# Nanobody edits against adenylate kinase

The target is adenylate kinase from a Paracoccaceae bacterium.

Target sequence: MSPKVPQLFLISGLPRTGKNRAGAILSNHFNGDHFALSDILKKETHKYYGLSEDLSIFHFENNKDIPNEAFDGLTPREAYINYSETIIKPKFGKSHLGELVLKRVMNNKNQRKPSIISGVGFIEEVLPLIKCVGPVHTIHLIITRDDYQQSQLVDSRQNLNLKAEGVAELTIGPADEVDFIARVERFISKHFGTSPLFLDNK

Starting nanobody, numbered sequentially rather than by an antibody scheme: QVQLQESGGGLVQAGGSLRLSCVASGRISSSYTLVWFRQAPGKERKFVAAIHRRRDNYAESVKGRFTISRDNAKNTVHLQMNSLKPEDTAVYYCHSFELRLREDYWGKGTQVTVSS

Computed backbone of the complex, before any changes:
Amino acid sequence: MSPKVPQLFLISGLPRTGKNRAGAILSNHFNGDHFALSDILKKETHKYYGLSEDLSIFHFENNKDIPNEAFDGLTPREAYINYSETIIKPKFGKSHLGELVLKRVMNNKNQRKPSIISGVGFIEEVLPLIKCVGPVHTIHLIITRDDYQQSQLVDSRQNLNLKAEGVAELTIGPADEVDFIARVERFISKHFGTSPLFLDNK
Amino acid sequence: QVQLQESGGGLVQAGGSLRLSCVASGRISSSYTLVWFRQAPGKERKFVAAIHRRRDNYAESVKGRFTISRDNAKNTVHLQMNSLKPEDTAVYYCHSFELRLREDYWGKGTQVTVSS
Repeated sequence: MSPKVPQLFLISGLPRTGKNRAGAILSNHFNGDHFALSDILKKETHKYYGLSEDLSIFHFENNKDIPNEAFDGLTPREAYINYSETIIKPKFGKSHLGELVLKRVMNNKNQRKPSIISGVGFIEEVLPLIKCVGPVHTIHLIITRDDYQQSQLVDSRQNLNLKAEGVAELTIGPADEVDFIARVERFISKHFGTSPLFLDNK
Repeated sequence: QVQLQESGGGLVQAGGSLRLSCVASGRISSSYTLVWFRQAPGKERKFVAAIHRRRDNYAESVKGRFTISRDNAKNTVHLQMNSLKPEDTAVYYCHSFELRLREDYWGKGTQVTVSS
């Protein structure tokens, strides 16, 4: 019996396009497990800089472009990029962040719970996950805010293309829709039909 | 723009020591990470050690034997390699990631050969 709903959703797009919001909406609709791959990077970076394990990974998000002594004078954004480029990729490999969440994705698969991962920047991060669930059970969603922002792809994370891996790709694009929630819900209805949202009362 | 040049390689017997240097022409801030890589014949380039300000990091295979250090006054990063083993034989490359420009700079490498 083939599921109608993908087991793995991979969400990419330019900054501030609502990737995390789209992930949350999808997760609520499909009773999935949503998380951002960048949250794992932030946690590992905080550990590298000796920050408390009790510190929220979102602690610096409102000041991400302000130099900070916690990061030896780098901004938080610079610190996350520096750790990724000079330690994670060269020491552990380009697939490291995906490997760190592989057990979580496997557990979700075994429970028939979709994994919904936002903040995907490049193919090597997610190859272990695609292999785990299979490309036919994976969908790549590209979130765009307008055609202008899509043409401003200057970050390597915005050039993600998974079609060569056999992964279906759909765009939740700029459209005539101005309400982001309605845009995502219309996308869900169009491509997956109307599914009952009968969640257990917890 | 940064150009990197390694030196200090050579032939040494197992158990011996070498000290590699990487001299940068141009501006290197103590805020940037400098990384040593090595490439054995027929293998991919592998991480050896990194230094970012006072924070250092090592591959498990060299931990306790190699020490990375930086001399900002001379724009130089050193790799002190002690208790050398034949499996340490490789071309050693110095690498710098210039964060503000998002640019990678590589040295041309220096050969280290450890005879058994």

All structures and binding outcomes here are computed, and none has been measured.

## The three binding loops

Is a mutant with threonine in place of the binder's Ser31 and asparagine in place of Phe97 worse at binding than the reference, meaning the best design so far? Yes, it is predicted to be worse than the starting nanobody. Thr31, in CDR1, sits more snugly against the target's Leu74 than serine does. In CDR3, however, Phe97 lies against the target's helical Glu85 and Thr86, which the small, polar asparagine only grazes. The binder's Phe47 and Leu99 also lose contact with the target's Ile87 and Ile81, respectively. Lost packing plausibly outweighs the gain.

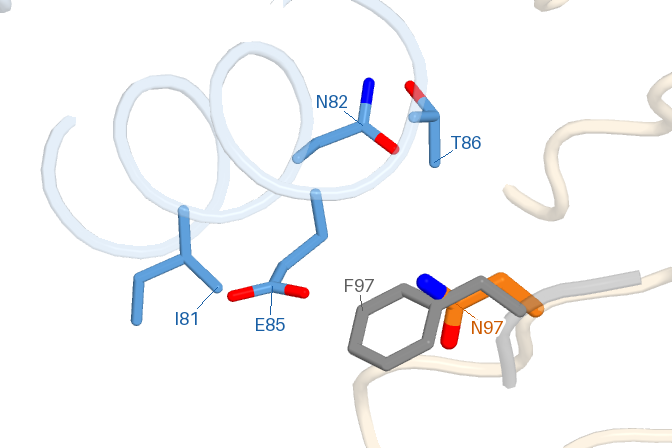
Asparagine in place of Phe97 near the target's Ile81, Asn82, Glu85 and Thr86, with the old side chain gray, the new one orange and target residues blue. Throughout, dashed lines are the polar contacts of just the one model drawn; the description keeps to bonds found in a majority of the models.

With isoleucine in place of Ala50 and valine in place of Arg55, both in CDR2, does the nanobody bind more or less avidly? Far less avidly, the prediction suggests, and no reliable complex emerges. In the reference, Arg55 rests against the target's Tyr48 and Tyr49 and forms a salt bridge with its Asp72. Valine has neither the reach nor the charge for this. Ala50 just brushes the target's Thr86 and Ile87, where isoleucine might be crowded.

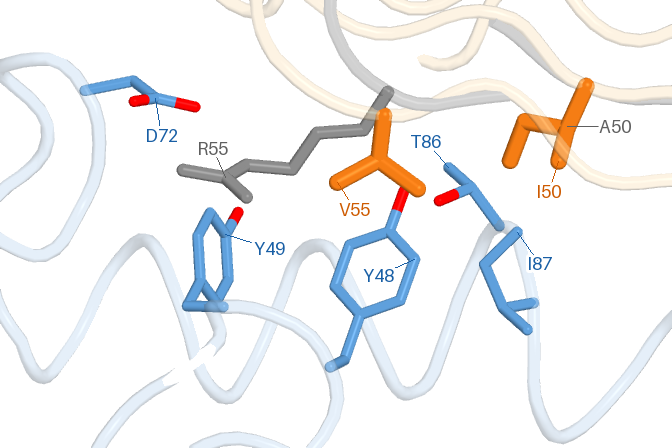
Isoleucine in place of Ala50 and valine in place of Arg55, laid onto the earlier design's pose beside the target's Tyr48, Tyr49, Asp72, Thr86 and Ile87.

Imagine tryptophan in place of Tyr58, in CDR2, and threonine in place of Phe97. How would affinity compare? Predicted affinity is far lower, with the binding position left uncertain. Tyr58 hydrogen-bonds to the target's Lys91 through its backbone, which tryptophan could also do in principle. Threonine removes the ring that covers the target's Glu85 and Thr86, a likelier cause, though the edits cannot be separated.

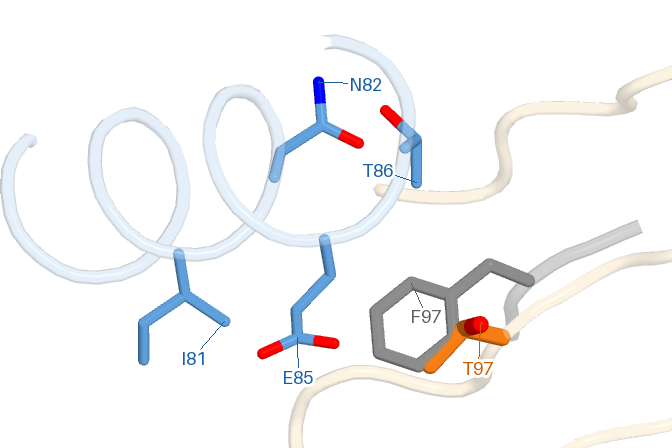
Threonine in place of Phe97, with the target's Ile81, Asn82, Glu85 and Thr86.

Does isoleucine in place of Leu99, in CDR3, improve complementarity with the target? No, predicted binding is about the same, and the edit is set aside. Isoleucine keeps leucine's contacts with the target's Leu74, Glu78 and Asn82 but gives up Ile81. Elsewhere, the binder's Ser31 settles against the target's Leu74, while its Phe47 leaves Ile87. The site seems to accept either hydrophobic isomer.

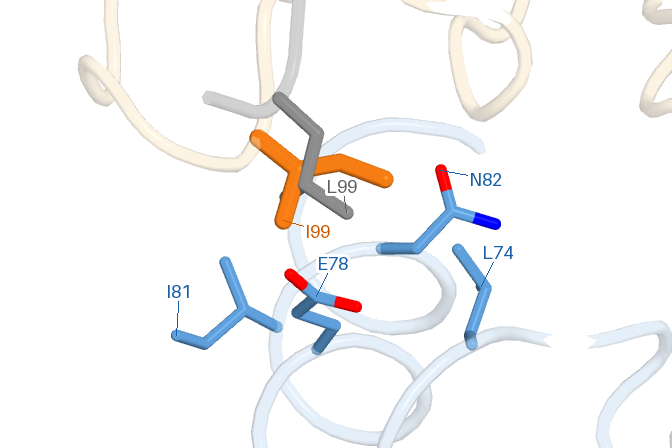
Isoleucine in place of Leu99 among the target's Leu74, Glu78, Ile81 and Asn82.

Is the effect of tyrosine in place of Arg55 and glycine in place of Asn57 positive, negative or null? Strongly negative in the model, which cannot place the binder with confidence. Asn57, in CDR2, lies against the target's Ile87 and Lys91 and hydrogen-bonds to the lysine. Glycine has no side chain to offer, and tyrosine cannot form a salt bridge with the target's Asp72, so neighboring anchors are probably lost together.

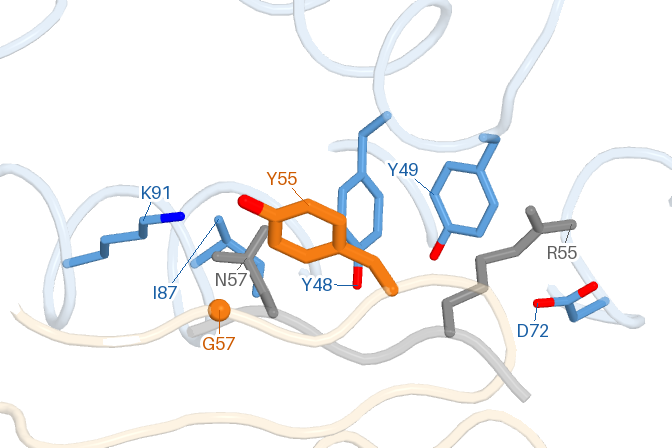
Tyrosine in place of Arg55 and glycine in place of Asn57, with the target's Tyr48, Tyr49, Asp72, Ile87 and Lys91.

Is the mutant with isoleucine in place of Thr33, in CDR1, worse at binding than the reference? Yes, it is predicted to be far worse, and this edit alone leaves no trustworthy binding geometry. Thr33 hydrogen-bonds to the target's Asn82 and nestles against its Thr86. Isoleucine is similarly branched but larger and has no hydroxyl, which suggests that this spot needs a small polar group.

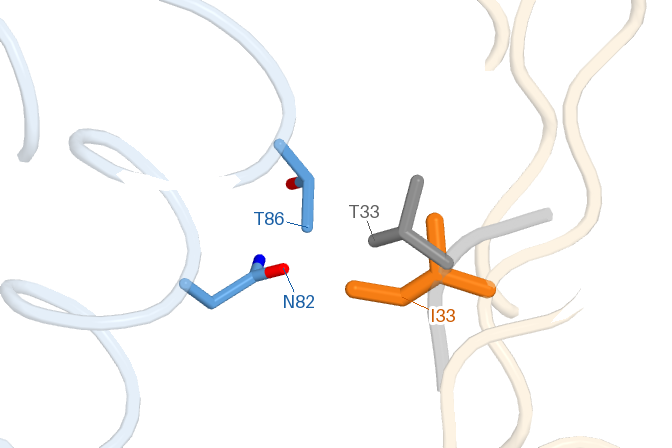
Isoleucine in place of Thr33 beside the target's Asn82 and Thr86.

With methionine in place of Asn57 and tyrosine in place of Phe97, is binding more or less avid? Much less avid, by prediction, with no dependable docking. Methionine lacks the amide suited to hydrogen bonding with the target's Lys91. Tyrosine keeps the ring but adds a hydroxyl that must fit near the target's Glu85 and Thr86. Either edit could be responsible.

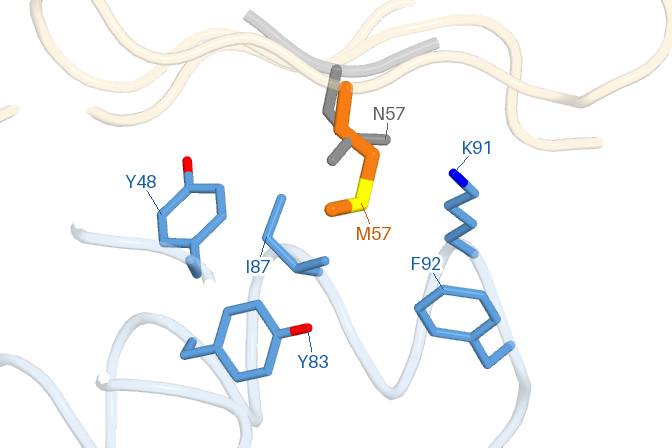
Methionine in place of Asn57, with the target's Tyr48, Tyr83, Ile87, Lys91 and Phe92.

Suppose the binder has lysine in place of Ser31 and tyrosine in place of Arg55. How would its affinity compare? It is expected to be far lower, and the modelled complex is unreliable. Ser31 makes only glancing contact with the target's Leu74, so it has little to lose, although lysine brings bulk and charge. Tyr55 again removes the positive partner of the target's Asp72, a feature shared with earlier mutants that fare badly.

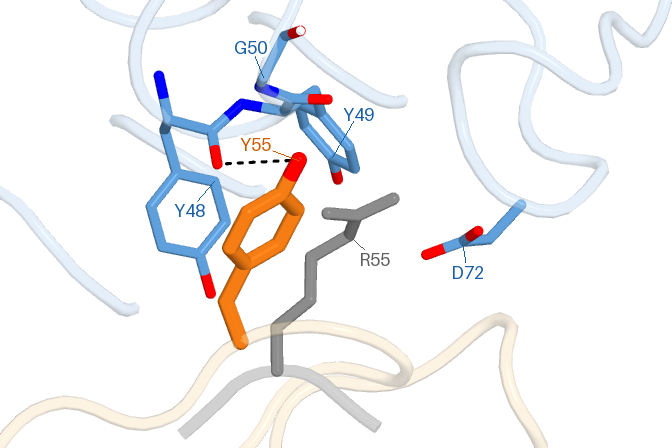
Tyrosine in place of Arg55 near the target's Tyr48, Tyr49, Gly50 and Asp72.

Do glutamate in place of Ser31 and isoleucine in place of Leu99 improve complementarity? Yes, predicted binding improves, and this mutant becomes the reference. Glu31, like serine, only skims the target's Leu74. Ile99 rests on the target's Leu74, Glu78 and Asn82 but misses Ile81, and the binder's Arg100 now reaches Glu78. Since Ile99 alone makes little difference, the gain probably comes from Glu31 or from the pairing, though the glutamate's own contacts do not explain it.

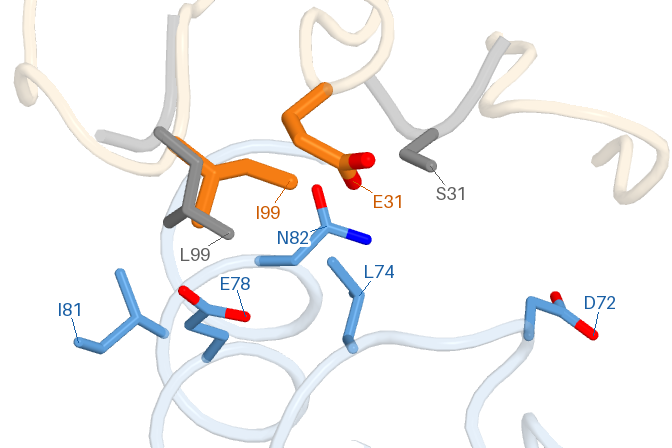
Glutamate in place of Ser31 and isoleucine in place of Leu99, with the target's Asp72, Leu74, Glu78, Ile81 and Asn82.

## CDR2 and its partners at the interface

Is the effect of phenylalanine in place of Tyr58 positive, negative or null? Essentially null in the prediction, so tyrosine stays. The hydrogen bond to the target's Lys91 comes from the binder's backbone and survives the edit. The ring's hydroxyl appears to contribute little.

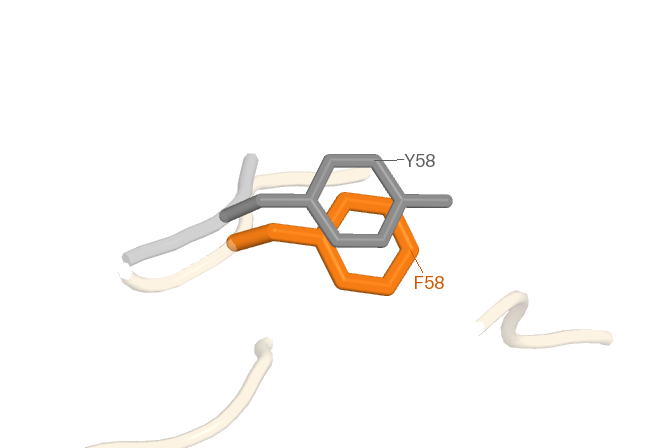
Phenylalanine in place of Tyr58, with no target residue close enough to be drawn.

Is a mutant with lysine in place of Arg55 and tyrosine in place of Phe97 worse at binding? Yes, far worse, according to the model. Lys55 still lies along the target's Tyr48 and Tyr49 but loses the salt bridge to Asp72. Tyr97 keeps the target's Glu85 and Thr86 but loses Ile81, which Phe97 touches in the current reference. The binder's Ile99 trades Leu74 and Asn82 for Ile81, and its Arg102 loses Ile81, suggesting that CDR3 is unsettled.

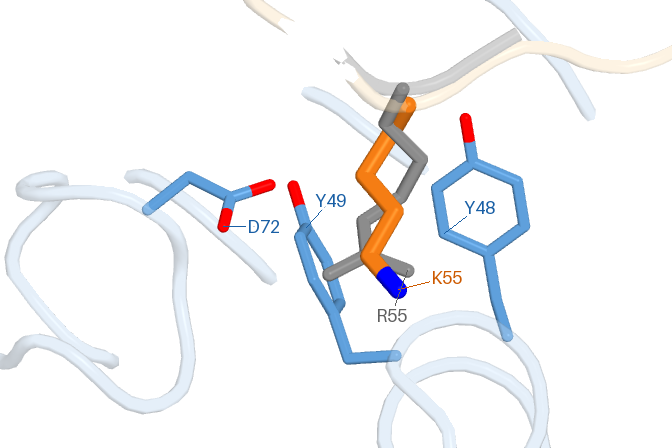
Lysine in place of Arg55, with the target's Tyr48, Tyr49 and Asp72.

With only lysine in place of Arg55, does the nanobody bind more or less avidly? Less avidly, the model indicates. Lysine stays against the target's Tyr48 and Tyr49 and hydrogen-bonds to the Tyr48 backbone, but the Asp72 salt bridge is gone, as is the contact between the binder's Arg100 and the target's Glu78. Positive charge alone seems insufficient without arginine's longer reach and broad guanidinium group. The milder drop also implies that Tyr97 adds to the previous mutant's loss.

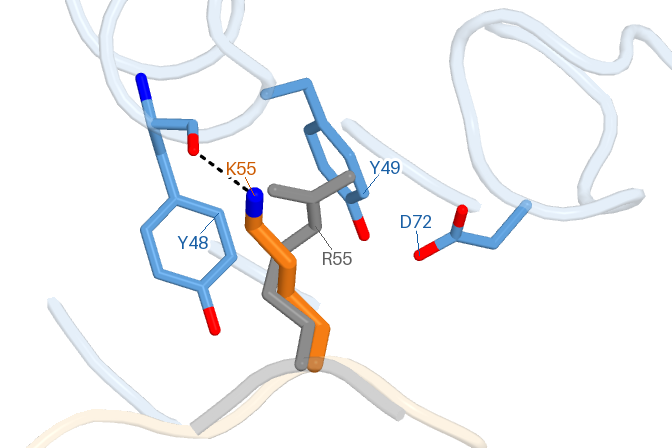
Lysine in place of Arg55 as a single edit, beside the target's Tyr48, Tyr49 and Asp72.

Imagine aspartate in place of Thr33 and valine in place of Arg55. How would affinity compare? Computed affinity is far lower. Asp33 still touches the target's Thr86 but loses the hydrogen bond to Asn82, so polarity alone seems not to suffice. Val55 scarcely reaches the target's Tyr48 and loses Tyr49 and Asp72. The binder's Arg53 takes over the salt bridge, but CDR2 contacts shift: His52 swaps the target's Leu74 for Tyr48, Asn57 leaves Ile87, and Tyr58 loses its bond to Lys91.

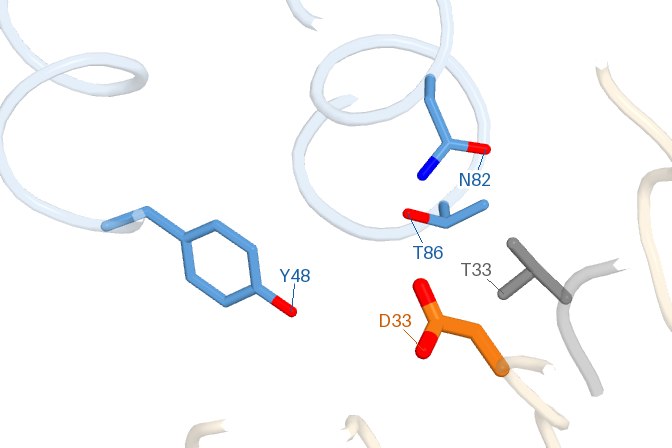
Aspartate in place of Thr33, with the target's Tyr48, Asn82 and Thr86.

Do histidine in place of Arg53, in CDR2, and tyrosine in place of Ile99 improve complementarity? No, predicted binding worsens sharply. His53 still touches the target's Asp72 but lacks arginine's hydrogen bond to that residue's backbone. Tyr99 gains a hydrogen bond to the target's Glu78 while losing Leu74 and Asn82, and the binder's Arg100 comes away from Glu78. The new bond apparently cannot repay these combined losses.

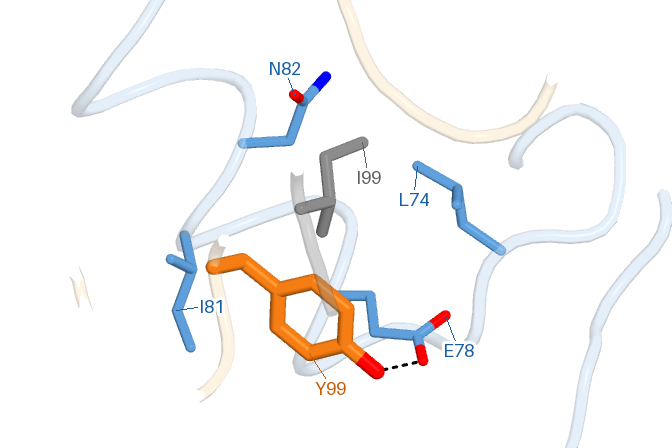
Tyrosine in place of Ile99 near the target's Leu74, Glu78, Ile81 and Asn82.

## The far end of CDR3 and other sites

Is the effect of tryptophan in place of Arg55 and valine in place of Arg102 positive, negative or null? Strongly negative by prediction, with no convincing bound arrangement. Tryptophan could in principle lie against the target's Tyr48 and Tyr49, but it offers no charge to Asp72. Valine shortens a CDR3 side chain that rests on the target's Ile81. The earlier mutants make the loss of Arg55 the likelier cause.

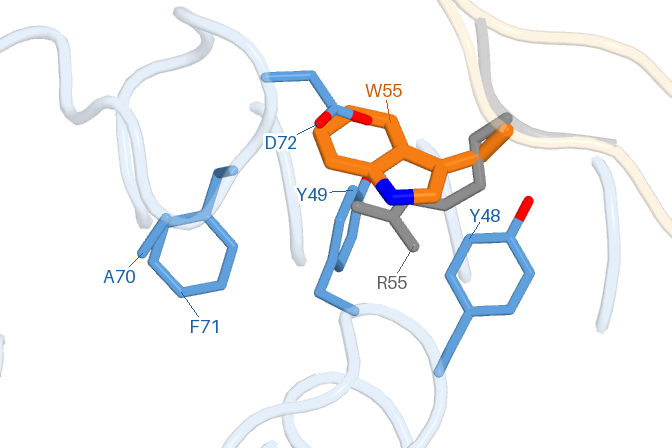
Tryptophan in place of Arg55, laid onto the earlier design's pose near the target's Tyr48, Tyr49, Ala70, Phe71 and Asp72.

Is the mutant with glutamate in place of Arg102 worse at binding than the reference? No, it is predicted to be better, and it becomes the new reference. Glutamate keeps the contact with the target's Ile81, and the binder's Val35 now meets the target's Thr86. Reversing the charge might ease repulsion within an arginine-rich binder, but Glu102 forms no salt bridge with the target, and the contacts explain little of the gain.

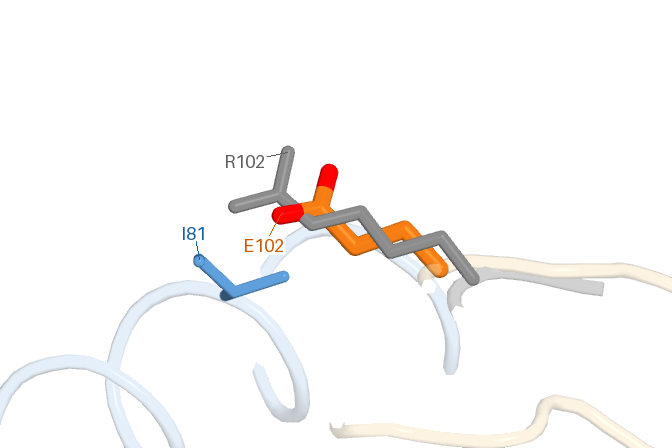
Glutamate in place of Arg102 beside the target's Ile81.

With methionine in place of Leu34, in CDR1, and histidine in place of Asp104, in CDR3, is binding more or less avid? Apparently neither: predicted binding is about unchanged, and neither edit is kept. Residue 34 has no stable contact with the target in either form. His104 hydrogen-bonds to the target's Glu85, which aspartate does not engage, but the added bond brings no evident net benefit.

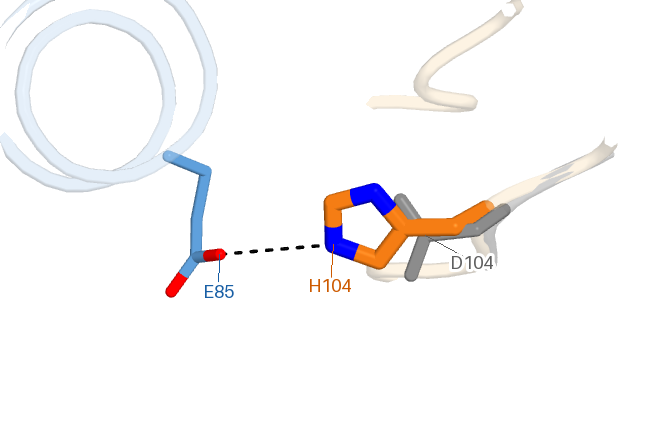
Histidine in place of Asp104 beside the target's Glu85.

## The whole interface

The best design overall carries glutamate in place of Ser31, isoleucine in place of Leu99 and glutamate in place of Arg102. It is predicted to bind far better than the starting nanobody, with a confidently modelled interface. In this complex, Glu31 rests against the target's Leu74, and the binder's Arg100 forms a salt bridge with the target's Glu78.

Final sequence: QVQLQESGGGLVQAGGSLRLSCVASGRISSEYTLVWFRQAPGKERKFVAAIHRRRDNYAESVKGRFTISRDNAKNTVHLQMNSLKPEDTAVYYCHSFEIRLEEDYWGKGTQVTVSS

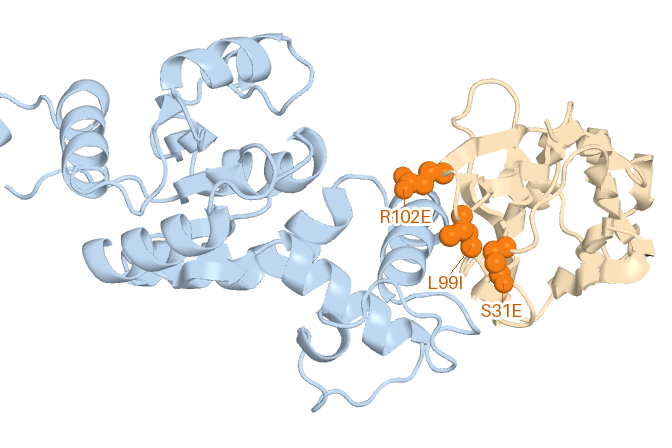
The final complex, with the target pale blue, the binder pale orange and the side chains that differ from the start as orange spheres.

What does this target want from a binder? The predictions favor arginine at binder position 55, spanning the target's Tyr48, Tyr49 and Asp72, and threonine at 33, hydrogen-bonding to its Asn82. They also favor phenylalanine at 97 over the target's Ile81, Glu85 and Thr86, along with Arg53 at its Asp72 and Asn57 at its Lys91, although these positions are varied only alongside others. The binder's unedited framework residues Phe37 and Phe47 cover the target's Pro90, with Phe47 also reaching Ile87 and Lys91.

Position 99 accepts leucine or isoleucine, and position 58 tyrosine or phenylalanine. Glutamate is favored at 102 and, together with Ile99, at 31. The predictions argue against replacing Arg55, even with lysine, against a larger hydrophobic residue at 33, and against trading established packing for a new hydrogen bond.